# A minibinder for an MmcQ/YjbR family protein

The target was an MmcQ/YjbR family DNA-binding protein from Eubacteriales.

Target sequence: MRYAWIDDFLMKKAGVTKLPPQWNWIRYAVGEKMFAAVCLGENNQPYYITMKLEPTEGSFLRQQYDDIIPGYYMNKQHWNSINPNGEVEDDLLKDLLDKSYNLVLGGFSKRKQKEILESGDQ

Starting binder: SEEEKLVREIVEALKIDKAAIAKMSIKEAEDVIERAIKLAMKLKRLIAKKPPKSRKFLKKLKKRLKKLLVRLFDAMEKKQDEEDAAEDQ

Predicted starting complex, target first:
Amino acid sequence: MRYAWIDDFLMKKAGVTKLPPQWNWIRYAVGEKMFAAVCLGENNQPYYITMKLEPTEGSFLRQQYDDIIPGYYMNKQHWNSINPNGEVEDDLLKDLLDKSYNLVLGGFSKRKQKEILESGDQ
Amino acid sequence: SEEEKLVREIVEALKIDKAAIAKMSIKEAEDVIERAIKLAMKLKRLIAKKPPKSRKFLKKLKKRLKKLLVRLFDAMEKKQDEEDAAEDQ
């Protein structure tokens, strides 16, 4: 499976959990809010890797990469979908997943962010 | 036919309006999203089997089904945001 590293990479981040299985999507959350998903099809092959990004950054990336499109089933302002069979390199995808995590984490109050990060550290 | 059955299921799903979505719990929205995604994947396969001249109606259904999915995901995200804000009080 291309991008097999995604699970380990995301689950090492403080406060990251998986939401309950639904839609055959592997949904990664921080503070119970989804920031990224590996969207699996009927044969358990990924059809998109989807994540939330700042709108201007997402727009810029879509201009640079054919394999990055506006969120396929989601609002086009924040959500972006990446073709898992395309040419987006691992280092770029890692950077985007980091940014997605920090975007959603940063949307909570400072107190909630501290609670999330302290719970993830134990 | 299998095509007619699929089209009927999609048309029935598309009857879900904004008021119904607004009243859904997060779990209800998740369940409707699952059914809609399954329908969308079946529709994609059906369109791929059709000659280009026969695809217009099915592509219109595909667009409407994508719009329904966007509304469902937006509503679910909004409900999650409202729950998060209440917990911060």
């Amino acid at each position: 499976m291309r991008y097999a590293w995604i699970d380990d990479f995301l689950m090492k981040k403080a406060g990251v959990t998986k939401l309950p299985p639904q839609w055959n999507w592997i949904r990664y959350a921080v503070g119970e809010k989804m920031f990224a998903a590996v969207c699996l099809g009927e044969n358990n092959q990924p059809y998109y890797i989807t994540m939330k990004l700042e709108p201007t950054e997402g727009s810029f990336l879509r201009q640079q990469y054919d394999d990055i499109i506006p969120g396929y089933y989601m609002n086009k302002q924040h959500w972006n979908s990446i073709n898992p069979n395309g040419e987006v390199e691992d280092d770029l995808l890692k950077d985007l997943l980091d940014k997605s995590y920090n975007l959603v984490l940063g949307g909570f109050s400072k107190r909630k962010q501290k609670e999330i990060l302290e719970s993830g550290d134990q | 036919s299998e095509e007619e059955k699929l089209v009927r299921e999609i048309v029935e799903a598309l009857k879900i309006d904004k008021a119904a979505i607004a009243k859904m719990s997060i779990k209800e929205a998740e369940d409707v999203i699952e059914r809609a995604i399954k329908l969308a994947m079946k529709l994609k396969r059906l369109i791929a089997k059709k000659p280009p001249k026969s695809r217009k109606f099915l592509k219109k259904l595909k667009k409407r089904l994508k719009k329904l999915l966007v509304r469902l995901f937006d509503a679910m995200e909004k409900k999650q945001d409202e729950e998060d804000a209440a917990e911060d009080q």

All structures and binding effects described here came from prediction, not from laboratory measurement.

## Variant 1

In the binder, lysine 27 went to tyrosine, alanine 40 to methionine, leucine 69 to methionine and glutamate 77 to aspartate. Leu69 had rested on target Tyr73, and Glu77 had formed a salt bridge with target Lys52. The predicted binding verdict was strongly unfavorable. No reliable pose emerged; the shorter aspartate may have strained to reach Lys52.

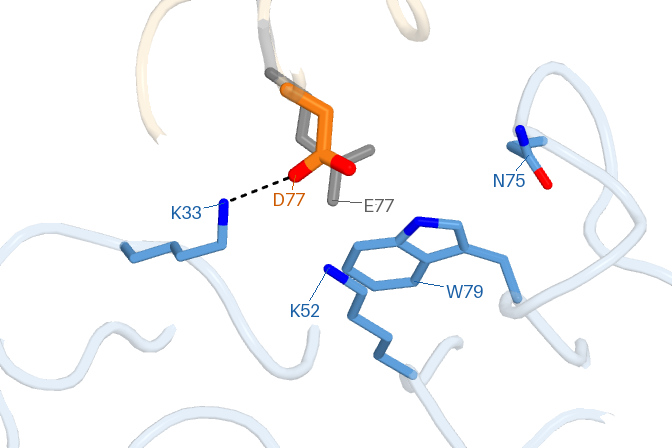
Glutamate 77 to aspartate near Lys52 and Trp79, with the old side chain gray, the new one orange and target residues blue. Here and below, any dashes link polar atoms that lie close in one sampled model; only those that persist from model to model count as bonds in the text.

## Variant 2

The substitutions were aspartate 31 to serine, leucine 69 to phenylalanine, valine 70 to tyrosine and aspartate 81 to tryptophan. The aspartates had bonded to target Gln22 and Lys33 respectively, while Leu69 and Val70 had touched target Tyr73. The result was a steep decline in predicted binding. The model could not place the binder confidently, perhaps because aromatic rings crowded Tyr73.

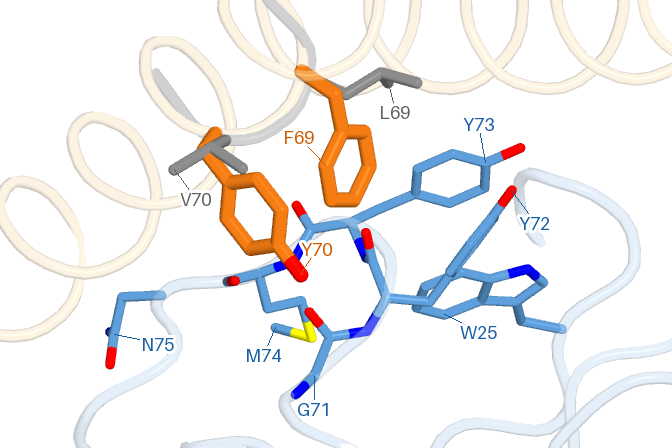
Valine 70 to tyrosine and leucine 69 to phenylalanine near target Tyr73, overlaid on the earlier pose.

## Variant 3

Glutamate 34 went to valine, methionine 41 to valine, lysine 66 to glutamate and glutamate 77 to isoleucine. Their respective target partners had been Trp23, Tyr47, the Tyr72–Tyr73 pair and Lys52. Predicted binding went down sharply. The pose was uncertain, but isoleucine could not have preserved the Lys52 salt bridge.

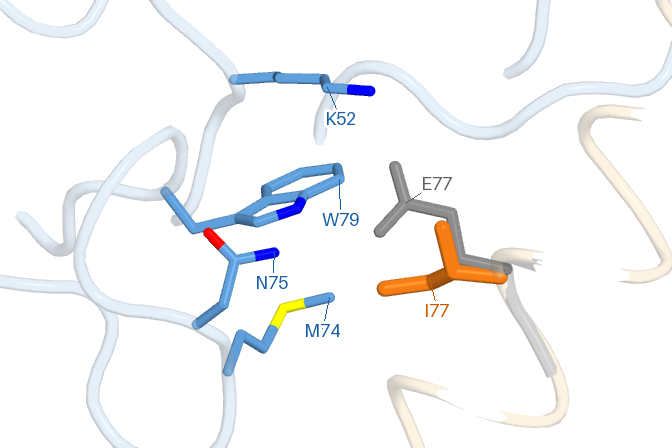
Glutamate 77 to isoleucine near target Lys52 and Trp79, overlaid on the earlier pose.

## Variant 4

This variant changed alanine 40 to phenylalanine, lysine 66 to aspartate, leucine 69 to isoleucine and phenylalanine 73 to leucine. All had lain near target Tyr73, and binder Phe73 had also met target Trp23, Trp25 and Met74. It was dropped, being predicted to bind far worse. No dependable pose was found; leucine may have filled that aromatic patch less well than a flat ring.

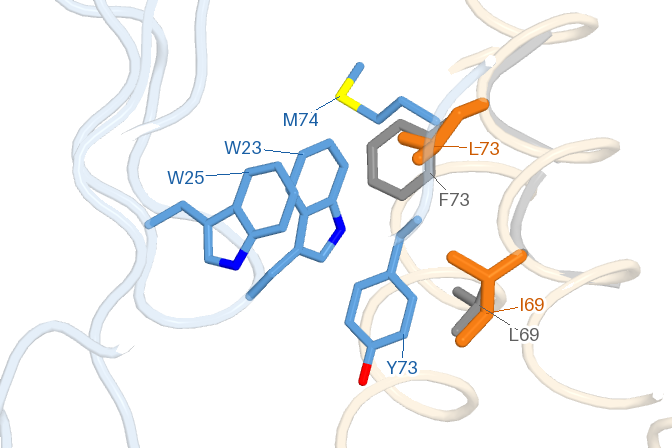
Phenylalanine 73 to leucine and leucine 69 to isoleucine near target Trp23, Trp25 and Tyr73, overlaid on the earlier pose.

## Variant 5

Alanine 13 went to isoleucine, glutamate 34 to aspartate, lysine 38 to glutamine and phenylalanine 73 to histidine. Only Glu34, on target Trp23, and Phe73, in the aromatic patch, had made steady contact. These substitutions yielded a tighter predicted binder, which became the running best.

Asp34 touched target Gln22 and Trp23 and hydrogen-bonded to the Trp23 backbone. His73 kept the phenylalanine's partners, while binder Met41 left target Tyr47. The short carboxylate may have anchored the Trp23 loop, though no substitution was tested alone.

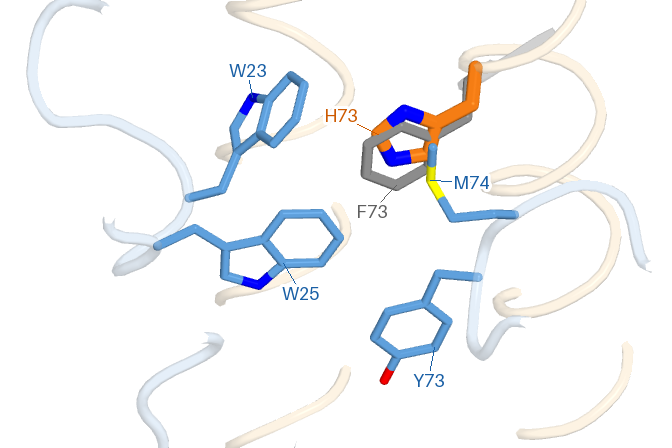
Phenylalanine 73 to histidine beside target Trp23, Trp25, Tyr73 and Met74.

## Variant 6

The substitutions were isoleucine 33 to leucine, lysine 44 to arginine, valine 70 to glutamine and glutamate 87 to asparagine. Ile33 had touched target Trp23, Val70 target Tyr73 and Met74, and Glu87 target Lys112. Against the running best, the computed verdict was heavily unfavorable. The binder had no convincing placement; polar glutamine may have suited valine's nonpolar neighbors poorly.

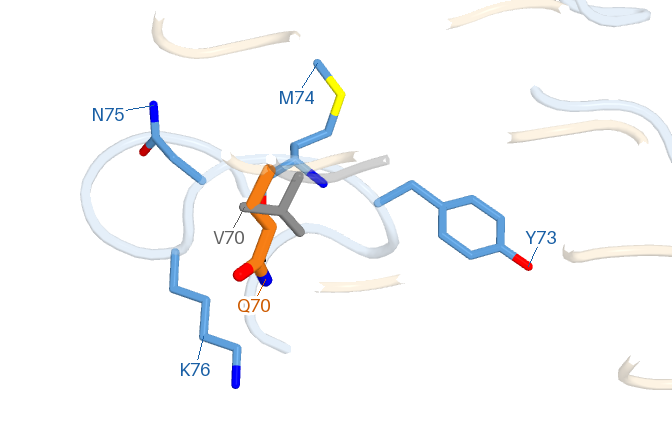
Valine 70 to glutamine near target Tyr73 and Met74.

## Variant 7

Isoleucine 37 went to valine, lysine 44 to arginine, leucine 69 to asparagine and aspartate 84 to threonine. Ile37 had spanned target Trp23, Trp25 and Tyr73; Leu69 had touched Tyr73, and Asp84 target Lys33 and Phe108. A large decline in predicted binding followed.

Val37 reached only Trp23, Thr84 lost the Lys33 salt bridge, and binder Glu30 and Asp34 loosened their hold on the Trp23 loop. A new salt bridge from Arg44 to target Glu42 apparently could not compensate.

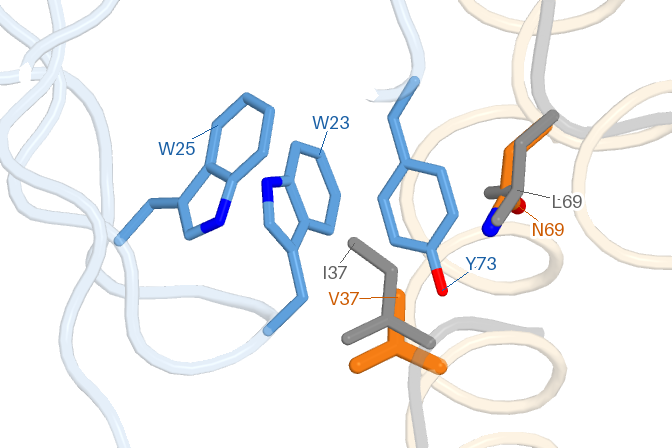
Isoleucine 37 to valine and leucine 69 to asparagine near target Trp23, Trp25 and Tyr73.

## Variant 8

This variant changed aspartate 31 to tyrosine, isoleucine 33 to valine, isoleucine 37 to phenylalanine and glutamate 77 to leucine. Both isoleucines had leaned on target Trp23, and the acids had bonded to target Gln22 and Lys52. Modelled binding fell steeply. With no trustworthy pose, lost polar bonds and a poor fit at position 37 both remained plausible causes.

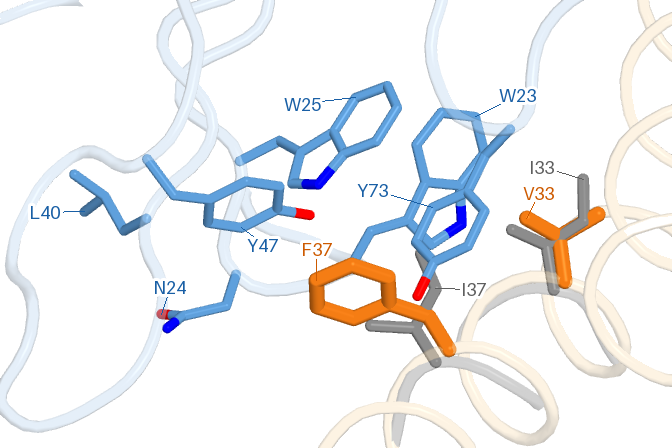
Isoleucine 37 to phenylalanine and isoleucine 33 to valine near target Trp23 and Trp25, overlaid on the earlier pose.

## Variant 9

Valine 32 went to alanine, lysine 50 to alanine, serine 54 to glycine and lysine 78 to arginine. None had touched the target steadily. The variant was a keeper, predicted to bind better, and became the running best. The new residues also stayed clear of the target, so contacts did not explain the gain.

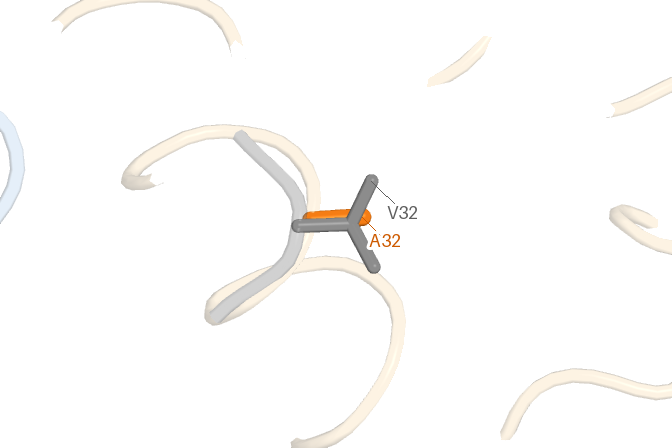
Valine 32 to alanine, with no target residue close enough to draw.

## Variant 10

The substitutions were aspartate 34 to glutamine, lysine 66 to tryptophan, valine 70 to isoleucine and histidine 73 to methionine. Asp34 had held the target's Trp23 backbone, and the others had surrounded target Tyr73. They yielded a much looser predicted binder. No pose was secure; losing the Asp34 hydrogen bond or the His73 ring may have contributed.

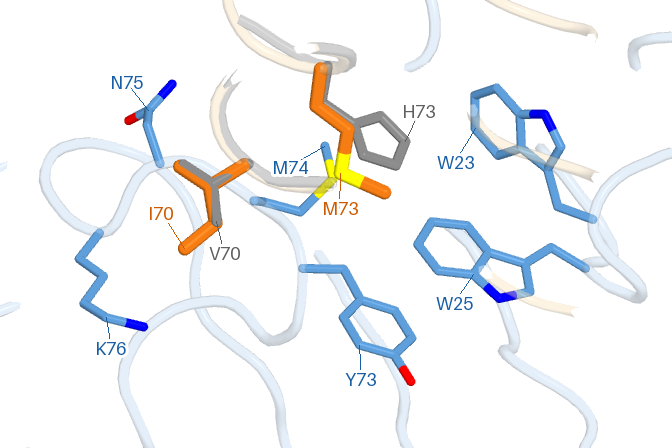
Histidine 73 to methionine and valine 70 to isoleucine near target Trp23, Tyr73 and Met74, overlaid on the earlier pose.

## Variant 11

Glutamate 30 went to threonine, isoleucine 37 to valine, glutamate 77 to aspartate and aspartate 84 to glutamate. Glu30 had engaged target Trp23 and Arg27, Ile37 the aromatic patch, and Asp84 target Phe108. Glu77 had bonded to target Lys52, Asn75 and Trp79. The predicted verdict was decidedly unfavorable. The pose was unresolved, but the shortened side chains may have fallen short of their partners.

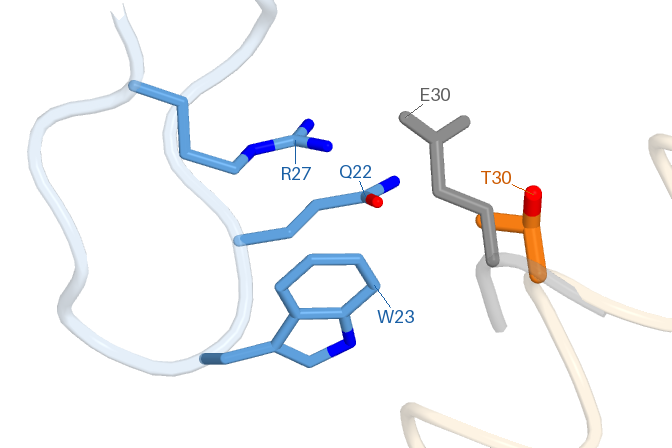
Glutamate 30 to threonine near target Gln22, Trp23 and Arg27.

## Variant 12

This variant changed glutamate 30 to glutamine, isoleucine 33 to valine, isoleucine 37 to glutamate and lysine 62 to arginine. The first three had touched target Trp23, while Lys62 had grazed target Tyr72. What came of it was a severe decline in expected binding. No credible pose resulted; a charge among the aromatic rings was probably costly, as was neutralizing the partner of target Arg27.

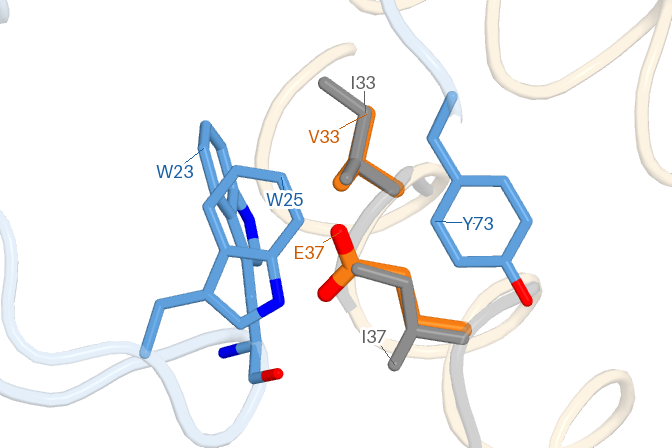
Isoleucine 37 to glutamate and isoleucine 33 to valine near target Trp23, Trp25 and Tyr73, overlaid on the earlier pose.

## Variant 13

Leucine 69 went to phenylalanine, aspartate 74 to glutamate, glutamate 77 to arginine and glutamate 87 to tryptophan. Leu69 had touched target Tyr73 and Glu77 had paired with target Lys52; the others had made only glancing contact. Predicted binding plunged. Placement was unreliable, and arginine would be expected to repel Lys52.

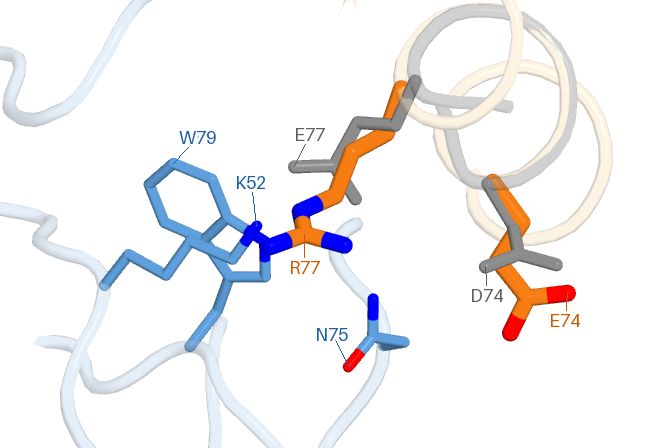
Glutamate 77 to arginine and aspartate 74 to glutamate near target Lys52 and Asn75, overlaid on the earlier pose.

## Variant 14

The substitutions were valine 70 to lysine, histidine 73 to tyrosine, glutamate 77 to lysine and glutamate 87 to aspartate. Val70 and His73 had shared target Tyr73 and Met74, and Glu77 had held target Lys52. This variant was discarded as a far weaker predicted binder. The model settled on no pose; charge reversal opposite Lys52 was again a suspect.

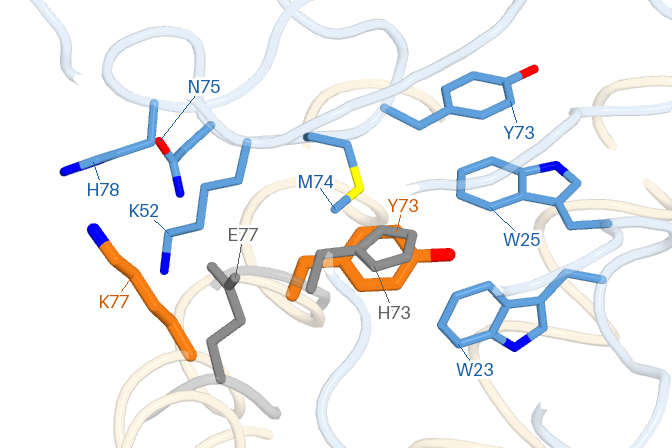
Histidine 73 to tyrosine and glutamate 77 to lysine near target Trp23, Met74 and Lys52, overlaid on the earlier pose.

## Variant 15

Lysine 27 went to serine, lysine 66 to glutamate, histidine 73 to phenylalanine and arginine 78 to lysine. Lys27 had brushed target Gln22, Lys66 had touched target Tyr72 and Tyr73, and His73 had occupied the aromatic patch. Together the substitutions yielded a looser predicted binder.

Phe73 kept the histidine's partners, and Glu66 retained only Tyr73. Binder Met41 regained target Tyr47 and Val70 gained a backbone hydrogen bond to target Tyr73, but Asp31 and Asp34 lost target Gln22. The binder may have shifted at that loop's expense.

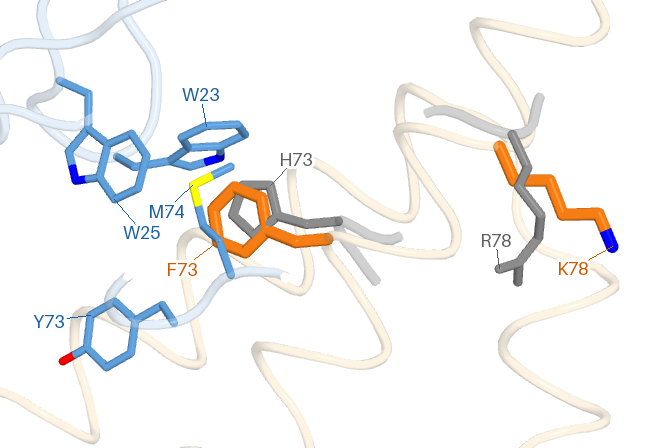
Histidine 73 to phenylalanine and arginine 78 to lysine, with target Trp23, Trp25, Tyr73 and Met74.

## Variant 16

This variant changed aspartate 31 to alanine, alanine 40 to valine, glutamate 77 to glutamine and aspartate 81 to threonine. The acids had bonded to target Gln22, Lys52 and Lys33 respectively. The modelled verdict was very unfavorable. No firm pose appeared; glutamine kept glutamate's length but not its charge, suggesting that reach alone might not suffice.

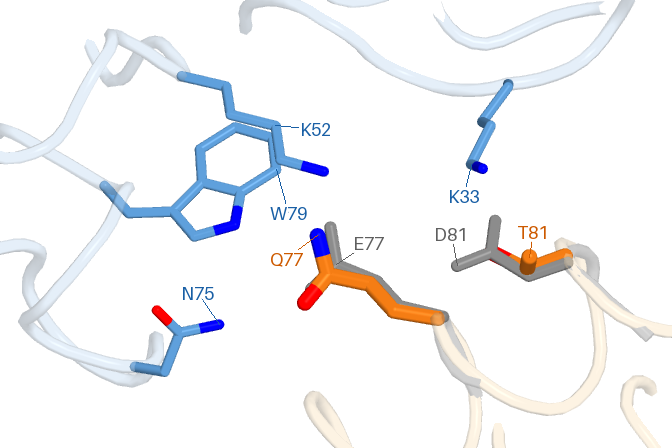
Glutamate 77 to glutamine and aspartate 81 to threonine near target Lys52 and Lys33, overlaid on the earlier pose.

## Variant 17

Glutamate 30 went to alanine, arginine 45 to histidine, histidine 73 to asparagine and glutamate 77 to isoleucine. His73 had sat in the aromatic patch, and the others had formed salt bridges with target Arg27, Glu42 and Lys52. The outcome was a major decline in predicted binding. The pose was doubtful, plausibly because so much charge pairing was removed.

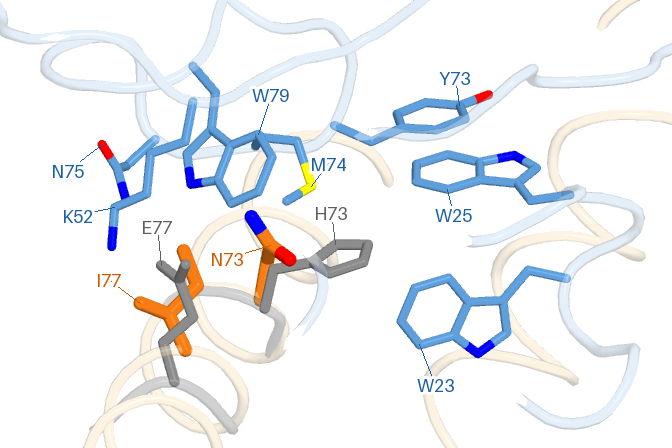
Histidine 73 to asparagine and glutamate 77 to isoleucine near target Trp23, Met74 and Lys52, overlaid on the earlier pose.

## Variant 18

The substitutions were glutamate 30 to phenylalanine, aspartate 31 to serine, isoleucine 33 to valine and glutamate 77 to alanine. The first three had lined the target's Gln22–Trp23 loop, and Glu77 had held target Lys52. Computed binding went far down. No pose could be trusted; polar anchors had probably been lost from both contacting helices.

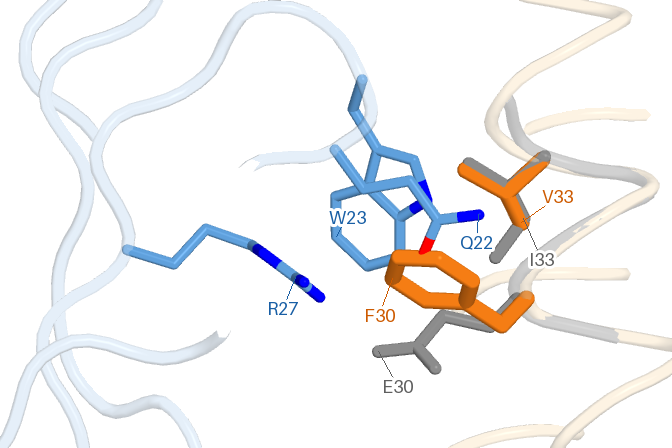
Glutamate 30 to phenylalanine and isoleucine 33 to valine near target Gln22, Trp23 and Arg27, overlaid on the earlier pose.

## Variant 19

Serine 25 went to threonine, leucine 39 to alanine, lysine 66 to alanine and glutamate 83 to aspartate. Only Lys66 had made steady contact, touching target Tyr72 and Tyr73 near the like-charged Lys76. The variant was kept as the running best, with better predicted binding.

Ala66 still touched target Tyr73, which binder His73 no longer did, and binder Gln80 met target Lys33. Relief of charge repulsion may have helped, but earlier variants lacking Lys66 had fared worse, so the credit remained uncertain.

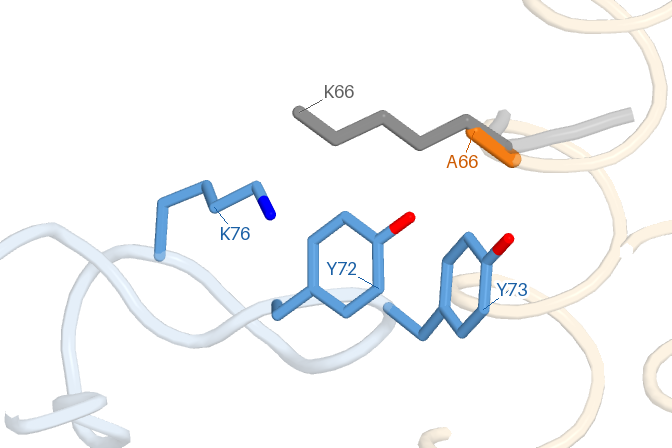
Lysine 66 to alanine near target Tyr72, Tyr73 and Lys76.

## The resulting design

Variant 19, which also carried the substitutions of variants 5 and 9, was the best overall. Its interface was confidently modelled, and its predicted binding far exceeded that of the starting design.

Final binder: SEEEKLVREIVEILKIDKAAIAKMTIKEAEDAIDRAIQAAMKLKRLIAKAPPKGRKFLKKLKKRLAKLLVRLHDAMERKQDEDDAAEDQ

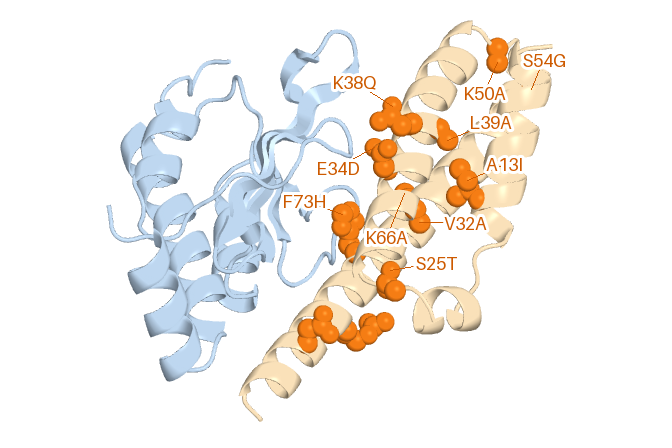
The final complex, with the target pale blue, the binder pale orange and side chains that differ from the start as orange spheres.

## What the predictions favored

Because substitutions always came in groups, these preferences were inferences. The predictions favored close packing on the target's Trp23, Trp25, Tyr73 and Met74, supplied by binder Ile33, Ile37, Leu69, Val70 and Met76, with a compact ring such as histidine at position 73. A small, neutral alanine suited position 66.

Around this core they favored acids matched in length to their target partners: Glu30 for Arg27, Asp31 for Gln22, Asp34 for the Trp23 backbone, Glu77 for Lys52 and Trp79, and Asp81 for Lys33. Binder Glu87 and Asp88 paired with target Lys112 and Arg111, and binder Arg45 with target Glu42.

The predictions disfavored replacing the binder's Glu30 or Glu77, resizing Ile37, and putting bulk or polarity at positions 69 and 70. Every variant that did so was predicted to bind far worse.